Client: A methionine sits between acidic residues in a loop of my target, the translationally-controlled tumor protein-like protein from Trichoplax. I have an 85-residue minibinder for that site.

Target sequence: MIIFKDIVSDNTIFTDRNLYTLVDDLYYELKGKVITEEAGEIDDAAIGNSSAGKVESAGAAVTGIDFVLQNRLVETGFSSVKDFKKYIKDYIAKIVTNIKDHNPDRVEIFKKKVNVKMAEIIKTFSDWKFFMVESMDAEALHVLVKEDGKTAIGLVWKDGVKEEKV

Starting binder: ELEEELEGFDREEVERVFERRARRVYPRRFRKLLIPVIRMSLMIAKKHLKKYERHLLKRFRNDREARRVIRRIVRIIRRFLERQQ

Backbone model:
Amino acid sequence: MIIFKDIVSDNTIFTDRNLYTLVDDLYYELKGKVITEEAGEIDDAAIGNSSAGKVESAGAAVTGIDFVLQNRLVETGFSSVKDFKKYIKDYIAKIVTNIKDHNPDRVEIFKKKVNVKMAEIIKTFSDWKFFMVESMDAEALHVLVKEDGKTAIGLVWKDGVKEEKV
Amino acid sequence: ELEEELEGFDREEVERVFERRARRVYPRRFRKLLIPVIRMSLMIAKKHLKKYERHLLKRFRNDREARRVIRRIVRIIRRFLERQQ
């Protein structure tokens, strides 16, 4: 099993059990579906179903994107595009520092490609949702997500994660 | 008061003010905690700020002083953000 961990926070972002492809040698595109999960057996026992006989399933159903639920990601967001720009510039600078330490020949290519992709994201800022690991560290990676009906695409910077075989 | 002093400041100036205050007011052991908390609290969409605070308090459930400091900082920032309408 391969886990992909944020280079900044060392938290797991996704795993090789998720559907993903590498795009433009720049980012992983997670492919997900909106799913509904029902409450587990323990929740039924805790309430006892004494009043209505079907309360557990109604109160415990969780709807969300599969890779979000599976990796315990939580939705965040930015108060403005200006706040997102500040965050992403700082995060990209951390990626560049890490690339310089481990693969300096890639620095120029990464900078060129990421600037183009960031311009596209900023232009369409209102179309994106943002998710992160539940520790919610301010400097940590955000997974950028677009939903389209019952499907969703997640964007994770390739150079923002490190692979760990477990 | 702090909210009045910050009137008219941009977001980066506000961050610097809260960070300087945190270094003066709170014990040194909270420095690594408070700077990220201040930045995230100012950056996150307001509708998610309560959720953020809840996750922080859960992470520090065994440290009453940390929880007290977190609640105070998040409350001050929430009040500041409400006045910036």

Consultant: That methionine is target M136. All structures and binding effects here are computed, not measured. We compare each variant with the baseline, the best binder so far.

Client: What does I44->L do in the binder's loop?

Consultant: It is disfavored by the calculation. I44 packs against target T76, and with leucine the binder has no reliable placement. Both are hydrophobic, so the fit may depend on where the side chain branches.

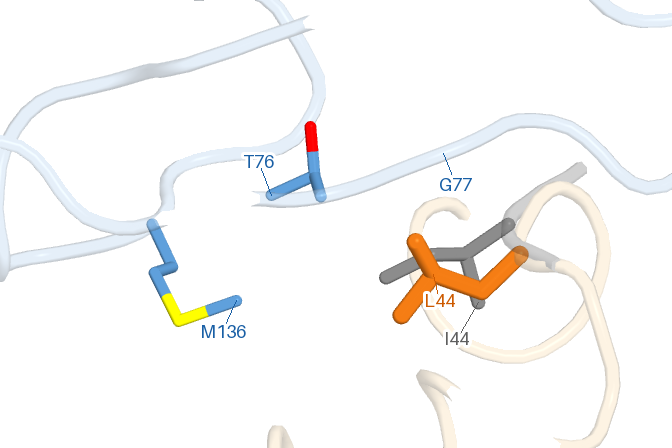
I44->L near target T76, G77 and M136, with the old side chain gray, the new one orange and the target's residues blue. The close-ups each come from a single predicted structure, whose polar contacts are dashed; only those that persist from model to model count as bonds in the text.

Client: And M40->L, in helix 2?

Consultant: A large predicted loss. M40 rests on target A138, and the variant's docking is uncertain. A slim, flexible methionine may settle where a forked leucine cannot.

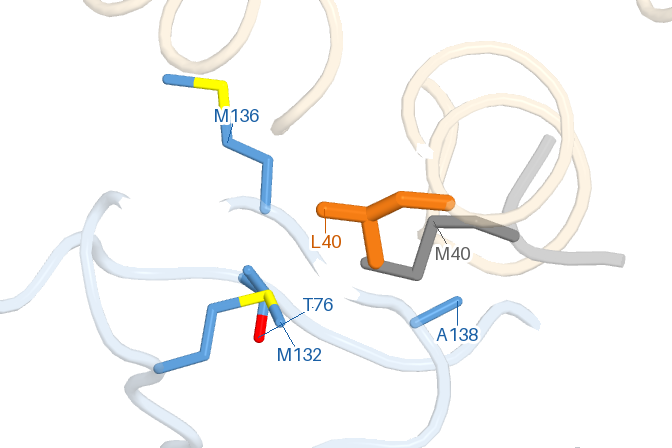
M40->L with target M132, M136 and A138.

Client: How about E12->D, in helix 1?

Consultant: It is level by the score, so E12 stays. Glutamate only grazes target K86, while aspartate forms a salt bridge with it, for no evident benefit.

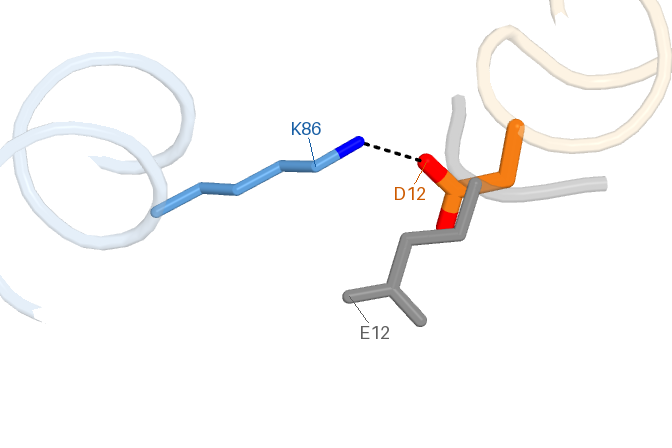
E12->D beside target K86.

Client: What about E12->S?

Consultant: That is inferior by the score, and the complex becomes uncertain. Since aspartate is tolerated, a negative charge near target K86 probably matters more than length.

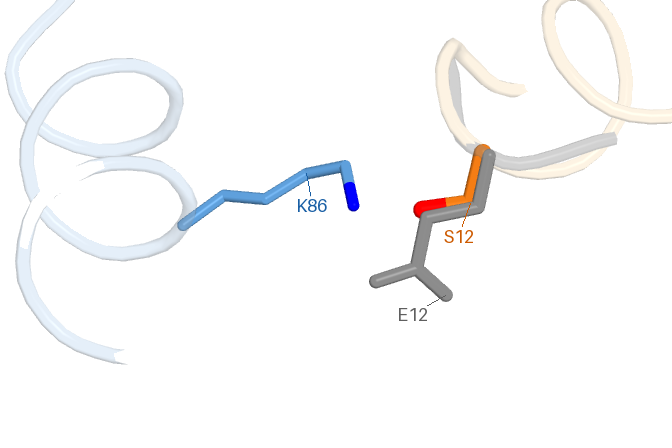
E12->S beside target K86.

Client: How does I44->F + R59->I fare?

Consultant: It is strongly disfavored by the calculation, with no dependable arrangement. It replaces the isoleucine on target T76 with a bulky ring and removes the helix 3 charge that pairs with target D137. Either could be responsible.

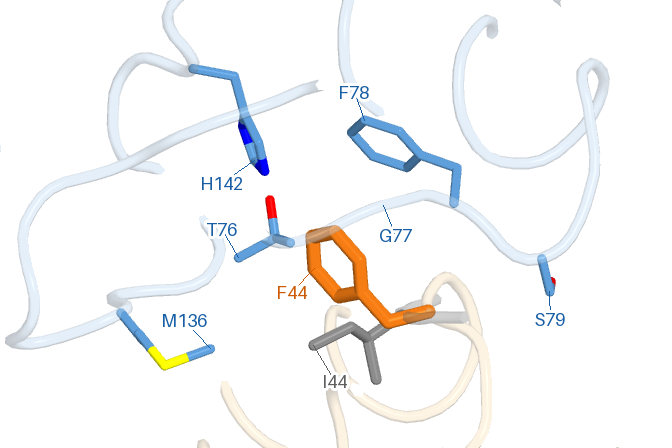
I44->F overlaid on the earlier pose, near target T76, G77 and F78.

Client: And M40->D + R59->K?

Consultant: A predicted loss, with the binder's position unresolved. Aspartate puts a charge where methionine meets the nonpolar target A138. Lysine keeps the charge facing target D137 but has less reach than arginine. Their effects cannot be separated.

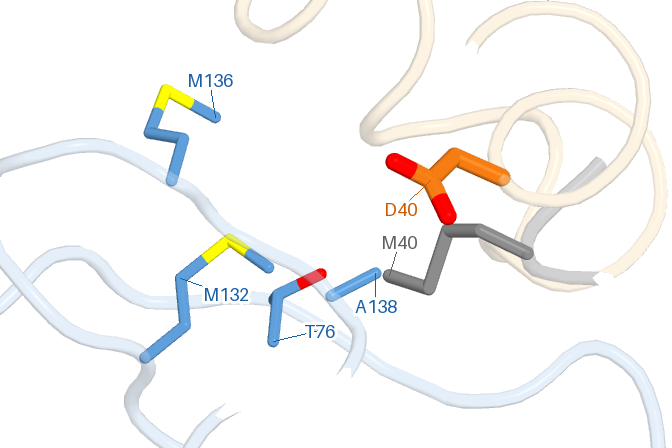
M40->D with target M132, M136 and A138.

Client: What happens with M43->Y, in helix 2?

Consultant: It is inferior by the score. M43 lies against target F78 and Y87, and its backbone hydrogen-bonds to that of target S79. Tyrosine yields no trustworthy complex, perhaps because a rigid ring cannot mold itself to those aromatics.

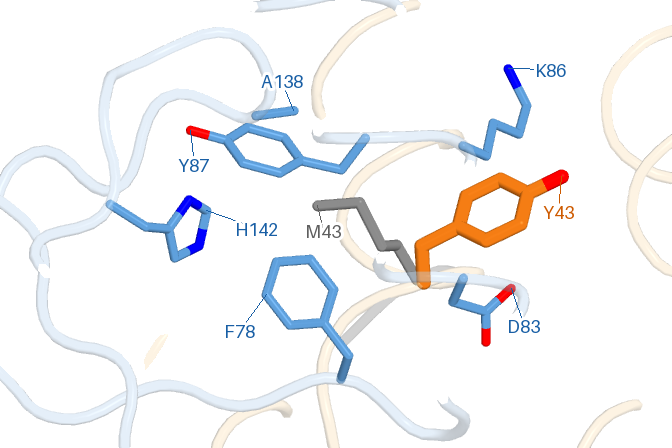
M43->Y overlaid on the earlier pose, near target F78 and Y87.

Client: What about R59->Y alone?

Consultant: The predicted loss is large, and the docking is doubtful. Tyrosine cannot replace the salt bridge to target D137, which suggests that this charge pair helps anchor helix 3.

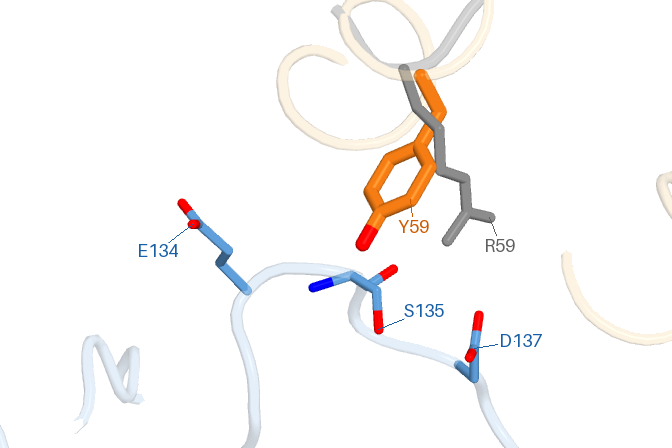
R59->Y overlaid on the earlier pose, near target E134, S135 and D137.

Client: And E15->D + R59->M?

Consultant: It is far inferior by the score, with no settled placement. Aspartate shortens the helix 1 acid that pairs with target K86, and methionine offers target D137 no charge. Losing arginine might suffice, but E15->D has no separate test.

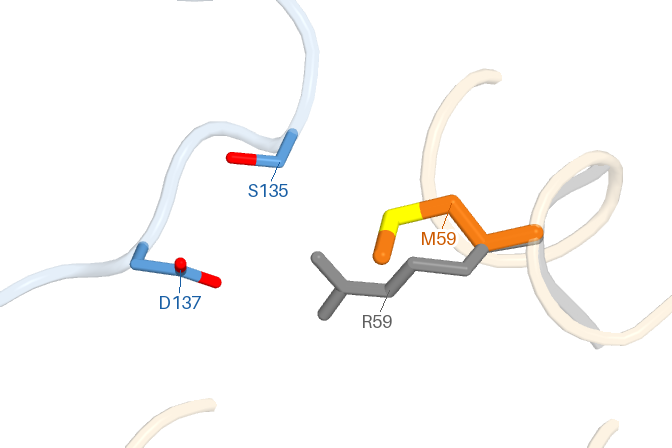
R59->M overlaid on the earlier pose, near target S135 and D137.

Client: How does K51->R do, in helix 3?

Consultant: The calculation disfavors it. K51 donates a hydrogen bond to the backbone of target E75. Arginine keeps the charge, yet the binding mode becomes unclear; its broader tip may fit poorly.

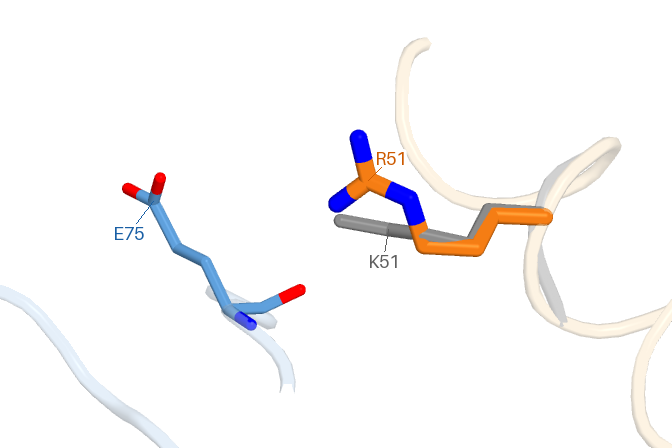
K51->R overlaid on the earlier pose, near target E75.

Client: What about R11->S, in helix 1?

Consultant: It brings a large predicted loss. R11 forms a salt bridge with target D83, and the variant has no credible fit. Serine is neutral and probably too short to reach.

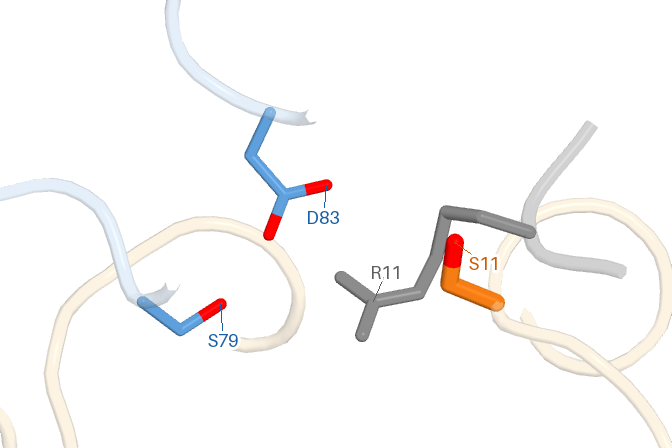
R11->S with target S79 and D83.

Client: And E12->I + Y52->H?

Consultant: That is heavily disfavored by the calculation, and the modelled complex is unreliable. Isoleucine removes the acid near target K86, while histidine replaces the helix 3 tyrosine on target M136 with a smaller, more polar ring. Both could contribute.

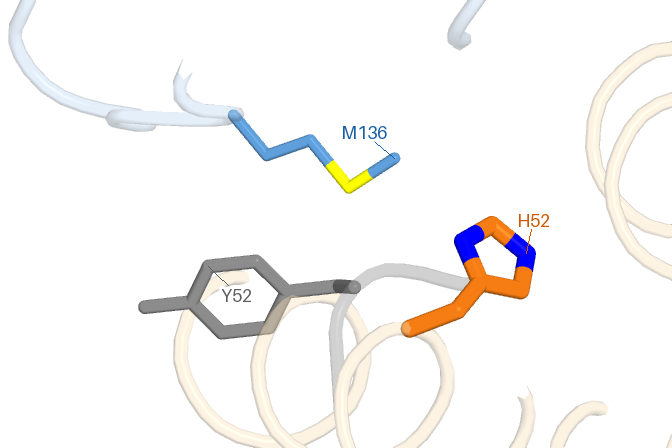
Y52->H beside target M136.

Client: What does P36->N + K51->T do?

Consultant: It is a predicted gain and becomes the baseline. In helix 2, P36 only brushes target A138, whereas asparagine hydrogen-bonds to the backbone of target M136 and A138 and packs on D137. Its amide can satisfy exposed loop backbone as proline cannot. T51 gives up the bond to target E75 and merely skims target N49 and V74. Binder H55 shifts from target M136 toward V74, and binder A45 loses its packing on target G77. The new hydrogen bonds are a plausible cause, but neither mutation is tested alone.

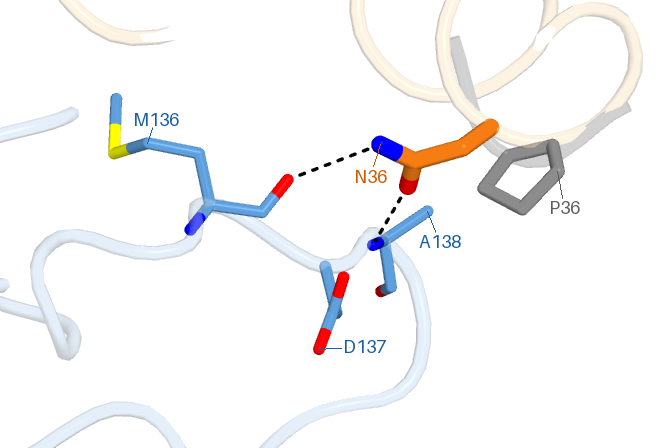
P36->N with target M136, D137 and A138, the old binder overlaid on the new pose.

Client: How about H48->F, in helix 3?

Consultant: It is superior by the score and is carried forward. Histidine packs on target E75 and T76 and hydrogen-bonds to the T76 backbone. Phenylalanine sacrifices that bond but extends the packing to target G77, so covering this loop seems worth more. Binder R39 also gains contact with target A138, while binder E12 loses its packing on target K86.

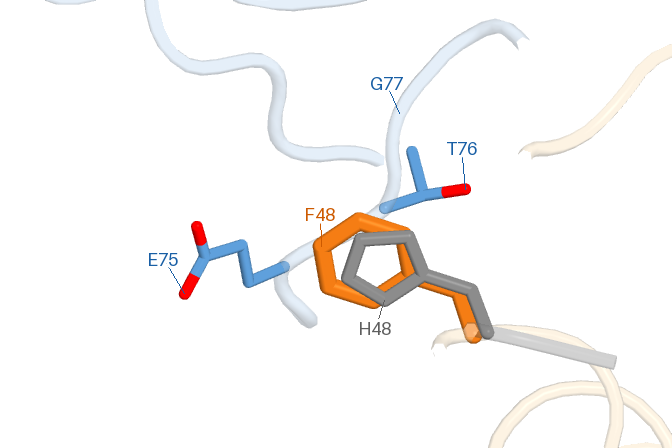
H48->F against target E75, T76 and G77.

Client: What does M40->L do on this baseline?

Consultant: It is disfavored by the calculation, so M40 stays. Methionine here touches target M132 and A138. Leucine keeps both and adds target M136, while binder R39 slips off A138. The contacts do not clearly explain the result, but leucine is a predicted loss in both backgrounds.

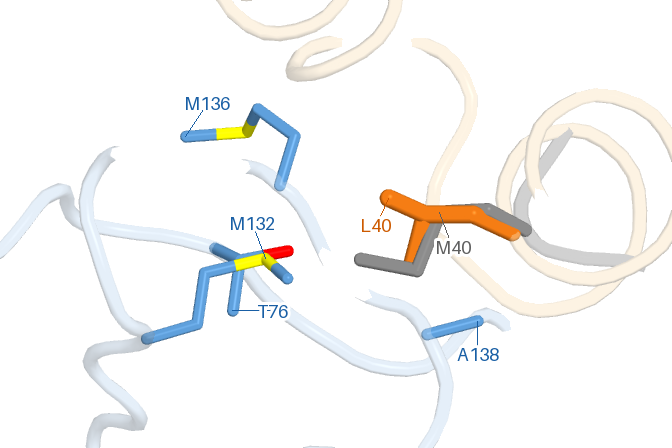
M40->L among target T76, M132, M136 and A138.

Client: And H55->P, in helix 3?

Consultant: It is much inferior by the score, leaving the binder without a convincing position. In this baseline's model, H55 lies against target V74 and M136. Proline removes that ring and lacks the backbone hydrogen a helix needs, so it probably distorts helix 3 too.

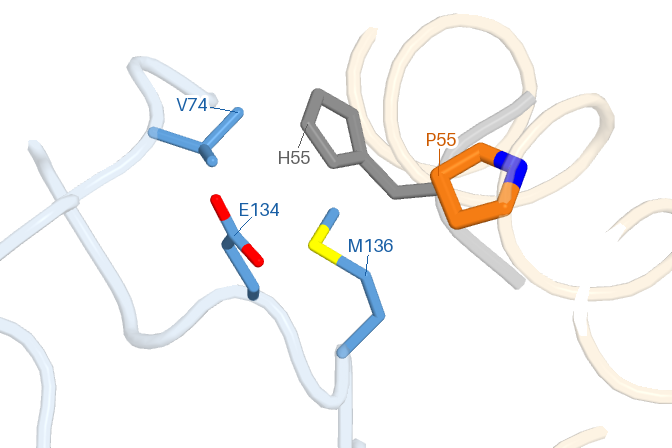
H55->P overlaid on the earlier pose, near target V74, E134 and M136.

Client: What about Y52->L?

Consultant: The calculation favors it, and it joins the baseline. Leucine packs on target M136 as tyrosine does, and now binder M40 and L56 reach that methionine too. The smaller side chain may let them close around it. Binder K58 gains a salt bridge with target E134, while binder E15 loses its bridge to target K86 and binder R39 its packing on target A138.

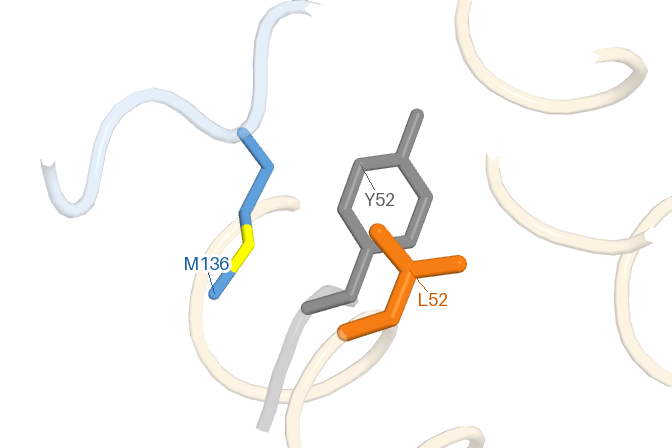
Y52->L beside target M136.

Client: Which design is best overall?

Consultant: The one carrying P36->N + H48->F + K51->T + Y52->L. It is far superior to the start by the score, and its interface is predicted with confidence.

Final binder: ELEEELEGFDREEVERVFERRARRVYPRRFRKLLINVIRMSLMIAKKFLKTLERHLLKRFRNDREARRVIRRIVRIIRRFLERQQ

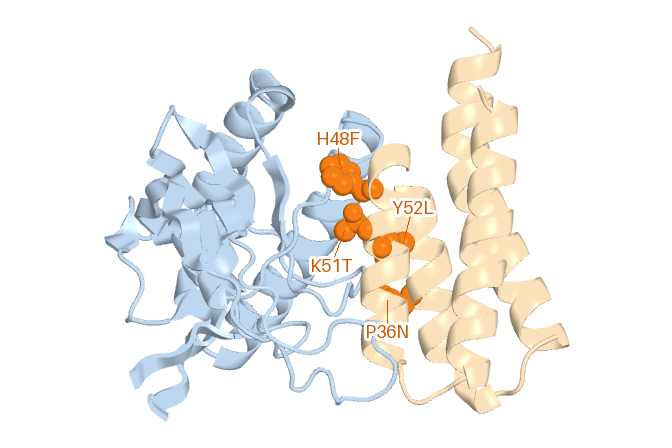
The final complex, with the target pale blue, the binder pale orange and the side chains that differ from the start as orange spheres.

Client: So what does this target want from a binder?

Consultant: The predictions favor a close-fitting, largely nonpolar center. Binder M40, L52, H55 and L56 surround target M136, with leucine preferred to tyrosine at 52. Flexible M43 meets target F78 and Y87, and the ring of F48 covers target E75 to G77. Exposed target backbone finds hydrogen-bond partners: binder M43 at S79, A45 at G77, and N36 at M136 and A138, although the benefit of N36 is known only together with T51.

Around that center, they favor complementary charges. Binder R11 and R59 pair with target D83 and D137, and an acid at binder position 12 faces target K86. In the final model, binder R39 and K58 also pair with target E139 and E134, though neither is tested by mutation.

They disfavor removing the charges at binder positions 11, 12 and 59, putting tyrosine at 43, or placing proline at 55. Even conservative swaps need care: leucine at 40 or 44 and arginine at 51 are all predicted losses.